A tyrosine flanked by two glutamates sits on a loop of the target, Immunity protein 51 from Pseudomonadota. A 66-residue minibinder lays its helix against this tyrosine and the neighbouring strands. Every structure and outcome here is a computed prediction, not a laboratory measurement.

Target: MSLEIESGISMNEISRALSEVGAELCVDSDGVSGNFDISNTYFVFRECDGFDGVVAEGVNVGWVVGARGAFHCPVDSLAESSDDIKRFLNFLSEEESCRFILSFEYESVYAIRDEDGLRFLKEMVG

Starting binder: MIRDFKGFTIYIEYDEENRVYDIRVVSQETGETVVEFSLPDAISDEFYAEDQGIYEVVLYIRKLRR

This is the structural model for those sequences.
Amino acid sequence: MSLEIESGISMNEISRALSEVGAELCVDSDGVSGNFDISNTYFVFRECDGFDGVVAEGVNVGWVVGARGAFHCPVDSLAESSDDIKRFLNFLSEEESCRFILSFEYESVYAIRDEDGLRFLKEMVG
Amino acid sequence: MIRDFKGFTIYIEYDEENRVYDIRVVSQETGETVVEFSLPDAISDEFYAEDQGIYEVVLYIRKLRR
């Protein structure tokens, strides 16, 4: 799963939301990585230095991506991974005004946060 | 690791000596390398390197269609 986040957010704000889910973090000057405690989902987030927009298919938004991340979900704990990712996105949406898009391989959109709030469009698991 | 995606082959190799993942994206149609870069292993692993390779393929395709 891949997350594209609007310009203006920092690794500090992303790290806070990750920690609120429950995670061990490794923080660098322009990135953060770690695993969620419950699901063992691995994540990496890094700041973008480009001026590129969202590349996920099926969305047409005008904002610039300032950070990107990826989640690697263990096959045998997909339900827990889904819950941890949803909790992270909820914390991020509550604490920050940034817009973001969660997709699978930039082809299928699973969640959108815009001016109207966070919406989950698809489920990772039933 | 080797991943095929949207007509490209993404080669990902770990360089243990330099502690980096080397990513190379090759067009299946032309055989040419279209993107090549490395990621340090301090904040990266093979799965993140794969995501970055996929992102670069999508970005490359969008640039061709502009």
């Amino acid at each position: 799963m891949s997350l594209e986040i609007e310009s203006g957010i920092s690794m500090n704000e992303i790290s806070r939301a990750l920690s609120e889910v429950g995670a061990e973090l490794c923080v660098d000057s322009d990135g953060v990585s770690g695993n969620f405690d419950i699901s063992n989902t691995y994540f990496v987030f890094r700041e973008c230095d480009g001026f590129d927009g969202v590349v996920a298919e099926g969305v047409n938004v005008g904002w610039v991506v300032g950070a990107r991340g990826a989640f690697h979900c263990p096959v045998d704990s997909l339900a827990e991974s889904s819950d941890d990712i949803k909790r992270f996105l909820n914390f991020l949406s509550e604490e920050e005004s940034c817009r973001f898009i969660l997709s699978f391989e930039y082809e299928s959109v699973y969640a959108i946060r815009d001016e109207d709030g966070l919406r989950f469009l698809k489920e990772m698991v039933g | 690791m080797i991943r095929d995606f949207k007509g490209f082959t993404i080669y990902i190799e770990y360089d243990e000596e330099n502690r980096v993942y080397d990513i190379r994206v090759v067009s299946q149609e032309t055989g040419e390398t279209v993107v090549e870069f490395s990621l340090p292993d301090a904040i990266s692993d093979e799965f993140y390197a794969e995501d970055q390779g996929i992102y670069e393929v999508v970005l490359y395709i969008r640039k061709l269609r502009r």

That tyrosine is target Y106. Mutations are always in the binder, and each mutant is compared with the parent, the best design so far.

## Mutant 1

Q: Binder I43 touches target G31 and S33. Binder D51 hydrogen-bonds to target S2 and Y106 and pairs with R68, while binder Q52 and R62 bond to target R68 and the V55 backbone, respectively. Do I43V, D51W, Q52W and R62V reduce affinity?

A: Yes, predicted affinity decreases, and the binder cannot be placed reliably. Trading several polar links for hydrophobic side chains is a plausible cause.

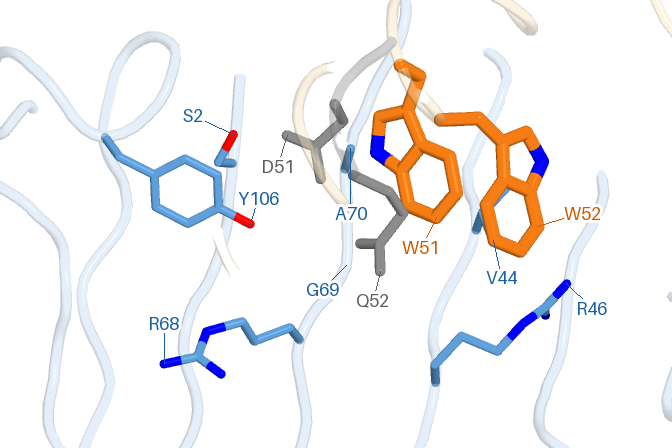
D51W and Q52W, with old side chains gray, new ones orange, and target residues including S2, R68 and Y106 blue. The close-ups each come from a single predicted structure, whose polar contacts are dashed; only those that persist from model to model count as bonds in the text.

## Mutant 2

Q: Binder F47 touches target H72, and binder Y55 lies against target V55, R68 and Y106. Between them, binder D51 makes its polar links. Is binding increased, decreased or unchanged by F47D, D51A and Y55H?

A: Decreased, in the prediction, with no dependable arrangement. Losing hydrophobic surface and hydrogen bonds together may be responsible.

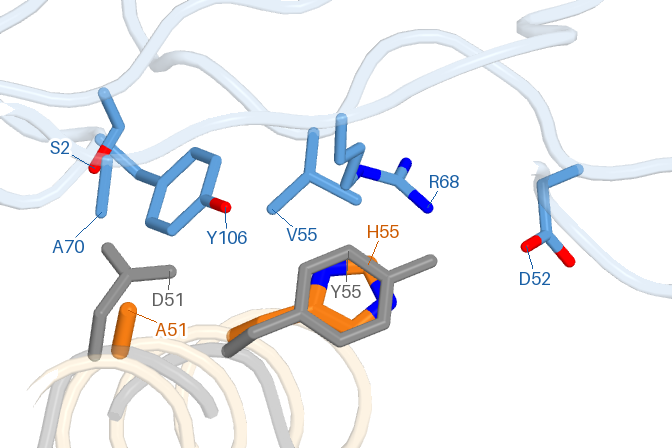
Y55H and D51A near target S2, V55, R68 and Y106.

## Mutant 3

Q: Binder Y48 covers target V44, R46 and A70, adding to the contacts of binder I43, F47 and Y55. Would I43R, F47H, Y48R and Y55W be expected to raise or lower binding?

A: Lower it, most likely. The placement is uncertain, though an arginine at 48 could be repelled by target R46.

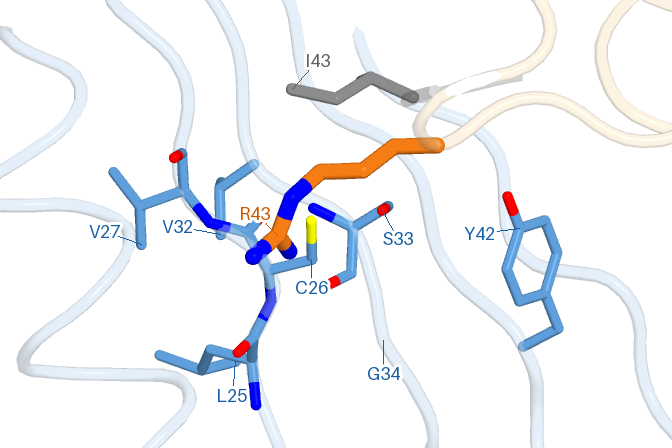
I43R, laid onto the parent's pose, near target V27, S33 and Y42.

## Mutant 4

Q: Binder K6 forms a salt bridge with target E107, while binder F47, D51 and Y55 span the surface from target H72 to V55. Do K6F, F47Q, D51A and Y55A favour binding or disfavour it?

A: They strongly disfavour predicted binding, and no convincing complex emerges. Removing two rings and two charged partners probably strips away too much interface.

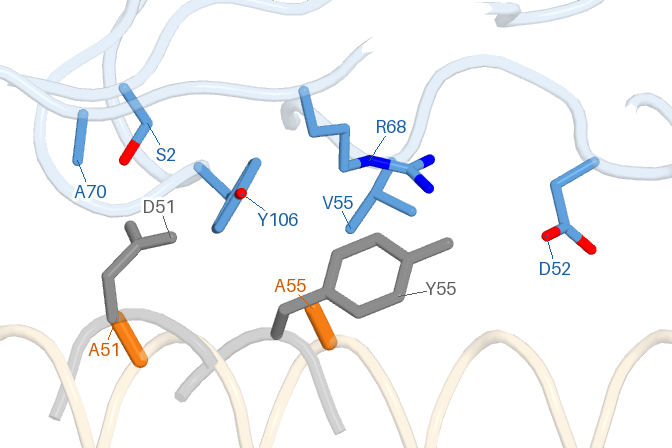
Y55A and D51A beside target V55, R68, A70 and Y106.

## Mutant 5

Q: Binder Y48 and D51 both touch target A70, and binder I54 meets target E105 and Y106. Are Y48W, D51E and I54L tolerated without loss of affinity?

A: Yes, and predicted affinity even improves, making this the parent. Binder W48 keeps the tyrosine's contacts and adds target R68 and G69. Binder E51 preserves the aspartate's links, while L54 retains only target E105. Hydrogen bonds also appear from the binder's I43 backbone to target R46 and from binder D45 to target Y42. The broader ring may cover the strands better, but no mutation is tested alone.

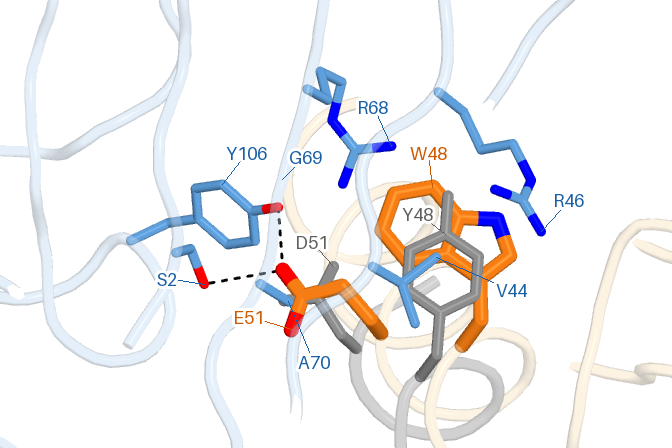
D51E and Y48W against target S2, V44, R46, R68, G69 and Y106.

## Mutant 6

Q: Binder Y55 rests on target V55, R68 and Y106. What effect does Y55Q have on affinity?

A: None is discernible in the prediction, so the parent stays. Glutamine leaves target V55 but hydrogen-bonds to target Y106. Binder E51 and Q52 lose their polar links to target R68, while binder R62 pairs with target E57. The gains and losses may cancel.

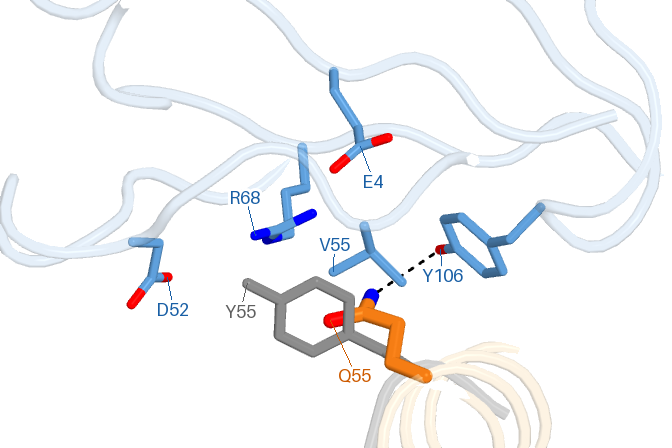
Y55Q among target V55, R68 and Y106.

## Mutant 7

Q: Binder V58, on the helix, touches target V55 and Y106. Does V58A reduce affinity?

A: No, predicted affinity increases, and V58A is carried forward. Alanine keeps both contacts, and binder R62 gains a hydrogen bond to the backbone of target V59. A smaller side chain probably lets the helix settle closer.

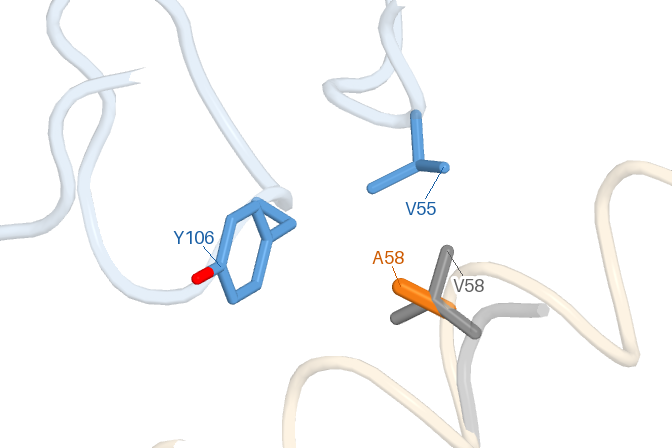
V58A facing target V55 and Y106.

## Mutant 8

Q: Binder F47 now nestles among target Y42, V44, A70, F71 and H72. Does F47E leave binding increased, decreased or unchanged?

A: Decreased, as modelled. Glutamate reaches only target H72. This largely nonpolar patch appears to suit a ring better than a charge, which is costly to take out of water.

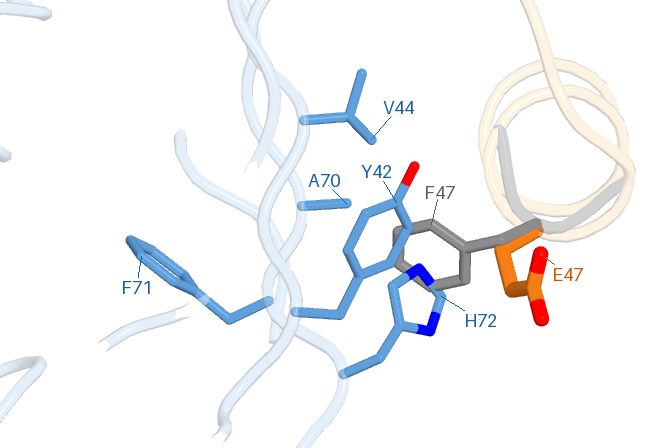
F47E beside target Y42, V44, A70, F71 and H72.

## Mutant 9

Q: Binder R3 pairs with target E105, binder A58 touches target V55 and Y106, and binder L59 meets target D52 and V55. Would R3H, A58I and L59Q be expected to raise or lower binding?

A: Lower it, most likely by a lot. Binder H3 and Q59 hydrogen-bond to target E105 and D52, replacing a salt bridge and nonpolar contacts. Binder I58 keeps alanine's neighbours, but binder R62 loses its bonds to the target backbone at A56 and V59. Bulk at 58 may lift the helix, although the other mutations could contribute.

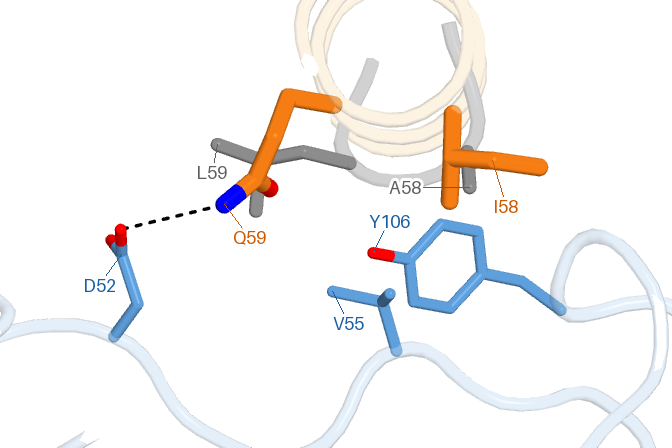
A58I and L59Q near target D52, V55 and Y106.

## Mutant 10

Q: Binder S27, on the third strand, has no lasting contact with the target. Does S27D favour binding or disfavour it?

A: Neither, the prediction suggests, and the parent stays. Aspartate likewise remains out of contact.

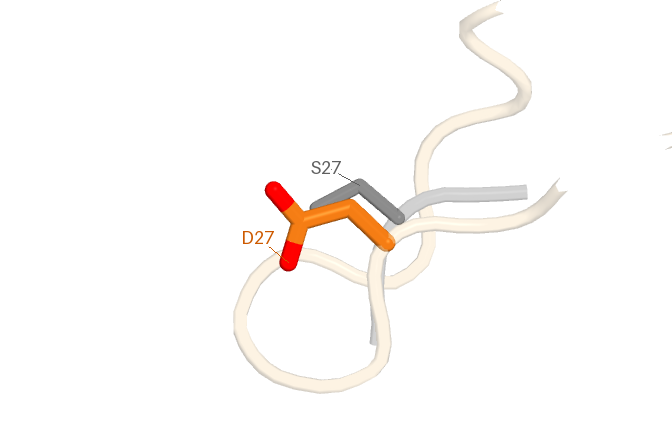
S27D, with no target residue close enough to draw.

## Mutant 11

Q: Binder S27, F37 and R66 lie outside the interface, and binder R65, ending the helix, only grazes target E57. Are S27D, F37L, R65N and R66Q tolerated without loss of affinity?

A: Yes, and computed affinity improves, so all four enter the parent. None of the new residues steadily touches the target, so contacts do not explain the gain.

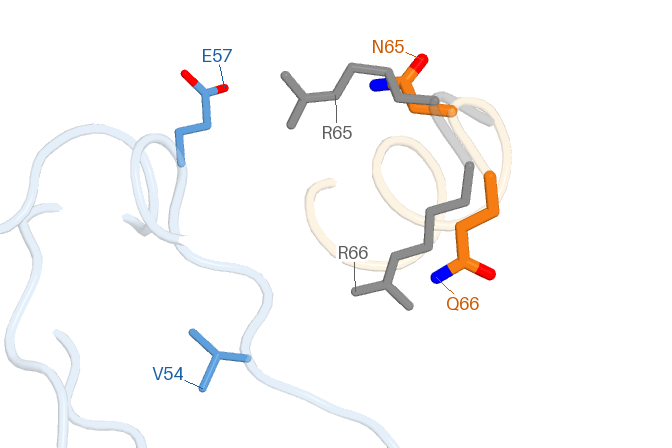
R65N and R66Q with target V54 and E57.

## Mutant 12

Q: Binder F47 occupies its nonpolar patch, binder L54 and Y55 both touch target Y106, and binder N65 has no regular target partner. How do F47D, L54K, Y55S and N65R affect affinity?

A: Predicted affinity decreases sharply, and the binder's position becomes uncertain. Making three hydrophobic contact residues polar or charged likely spoils the helix's binding face.

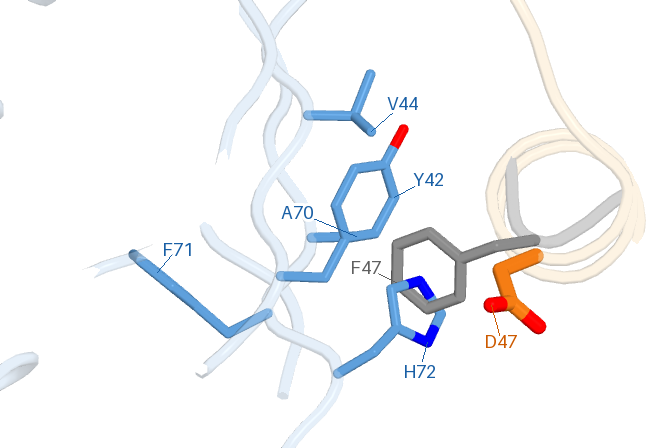
F47D near target Y42, V44, A70, F71 and H72.

## Mutant 13

Q: Binder F47 and W48 share target V44 and A70, while binder L54 touches target E105 and Y106. Do F47E, W48F and L54I reduce affinity?

A: Yes, predicted affinity falls greatly. Binder E47 retains only target H72, and binder F48 loses target R68 and G69, although binder I54 keeps both neighbours. The binder's I43 backbone also loses its bond to target R46. F47E alone costs less in an earlier parent, hinting that the smaller ring at 48 adds to the loss.

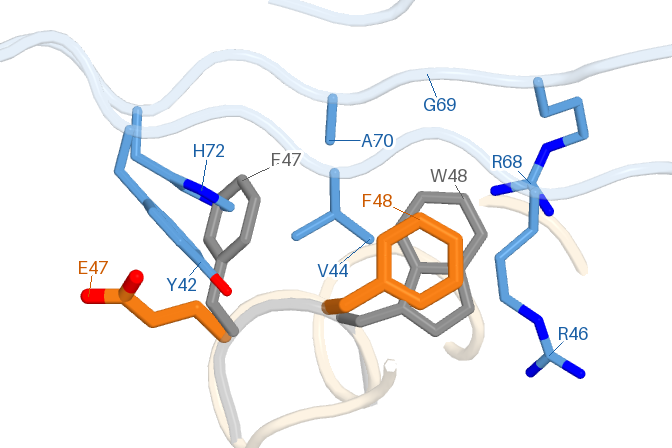
W48F and F47E against target V44, R68, G69, A70 and H72.

## Mutant 14

Q: Binder I43, in a loop, hydrogen-bonds through its backbone to target R46. Is binding increased, decreased or unchanged by I43V?

A: Unchanged, as computed, so the parent keeps isoleucine. Valine makes the same bond, which presumably has no need of the extra carbon.

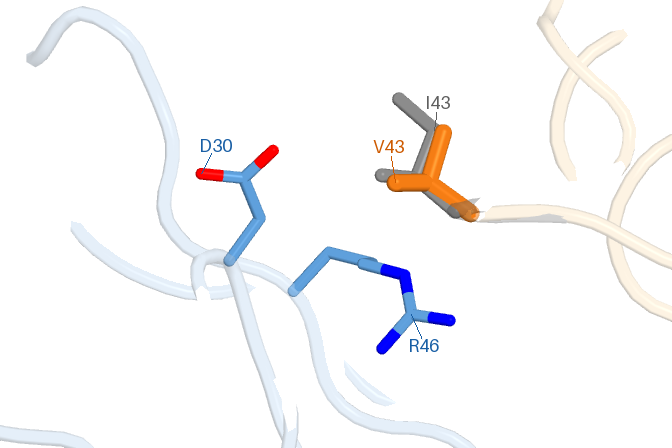
I43V near target D30 and R46.

## Mutant 15

Q: Binder I43 and W48 both engage target R46, and binder A58 sits against target V55 and Y106. Would I43F, W48F and A58V be expected to raise or lower binding?

A: Lower it substantially, most likely. Binder F43 merely brushes target D28 and R46, binder F48 keeps only target V44 and R46, and binder V58 loses target Y106. Undoing the favourable V58A probably contributes, but all three positions give up contact.

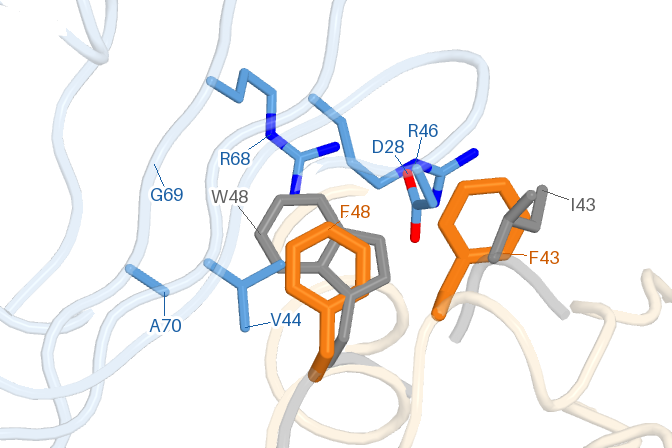
W48F and I43F with target D28, V44, R46 and R68.

## Mutant 16

Q: Binder I43 bonds to target R46, binder W48 spreads across the target's strands, and binder E51 bonds to target S2 and Y106. Do I43V, W48P and E51F favour binding or disfavour it?

A: They heavily disfavour modelled binding. Binder P48 touches only target V44, binder F51 only target A70, and binder V43 just skims target S33 and Y42. Since I43V alone is neutral, the likelier causes are proline, which can distort a helix, and phenylalanine, which cannot replace glutamate's hydrogen bonds.

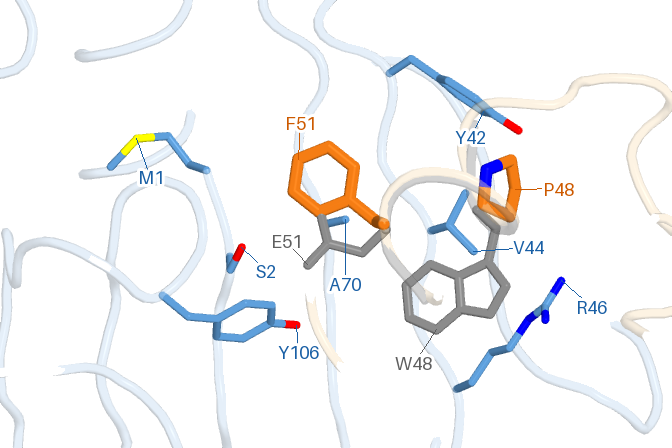
E51F and W48P near target S2, V44, A70 and Y106.

## What the target wants

The best design is mutant 11, predicted to bind far better than the start. It carries S27D, F37L, Y48W, D51E, I54L, V58A, R65N and R66Q.

Final binder: MIRDFKGFTIYIEYDEENRVYDIRVVDQETGETVVELSLPDAISDEFWAEEQGLYEVALYIRKLNQ

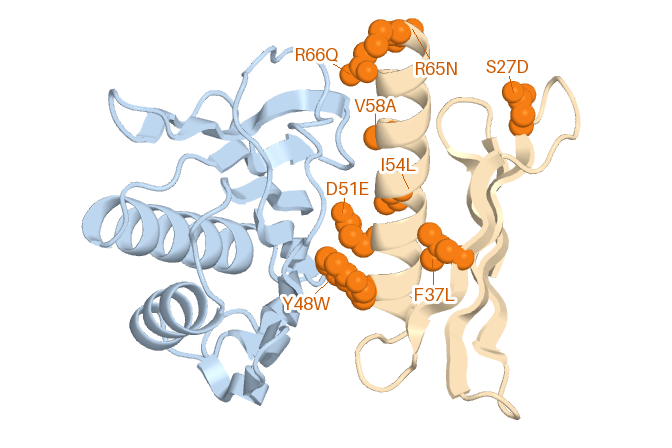
The final complex, with the target pale blue, the binder pale orange and side chains that differ from the start as orange spheres.

The predictions favour a helix with phenylalanine at 47 for the patch around target Y42 and H72, and a small alanine at 58 against target V55 and Y106. Single mutations support both choices. Combined mutations suggest a broad tryptophan at 48, an acid at 51 to bond with target S2 and Y106, and an aliphatic residue at 54.

Around this core, the modelled binder pairs R3 and K6 with target glutamates and uses R62 to hold the target's loop backbone. Binder positions 55 and 43 allow some latitude, accepting glutamine and valine respectively. The predictions argue against an acid at 47, extra bulk at 58, a smaller ring or proline at 48, and removing the acid at 51.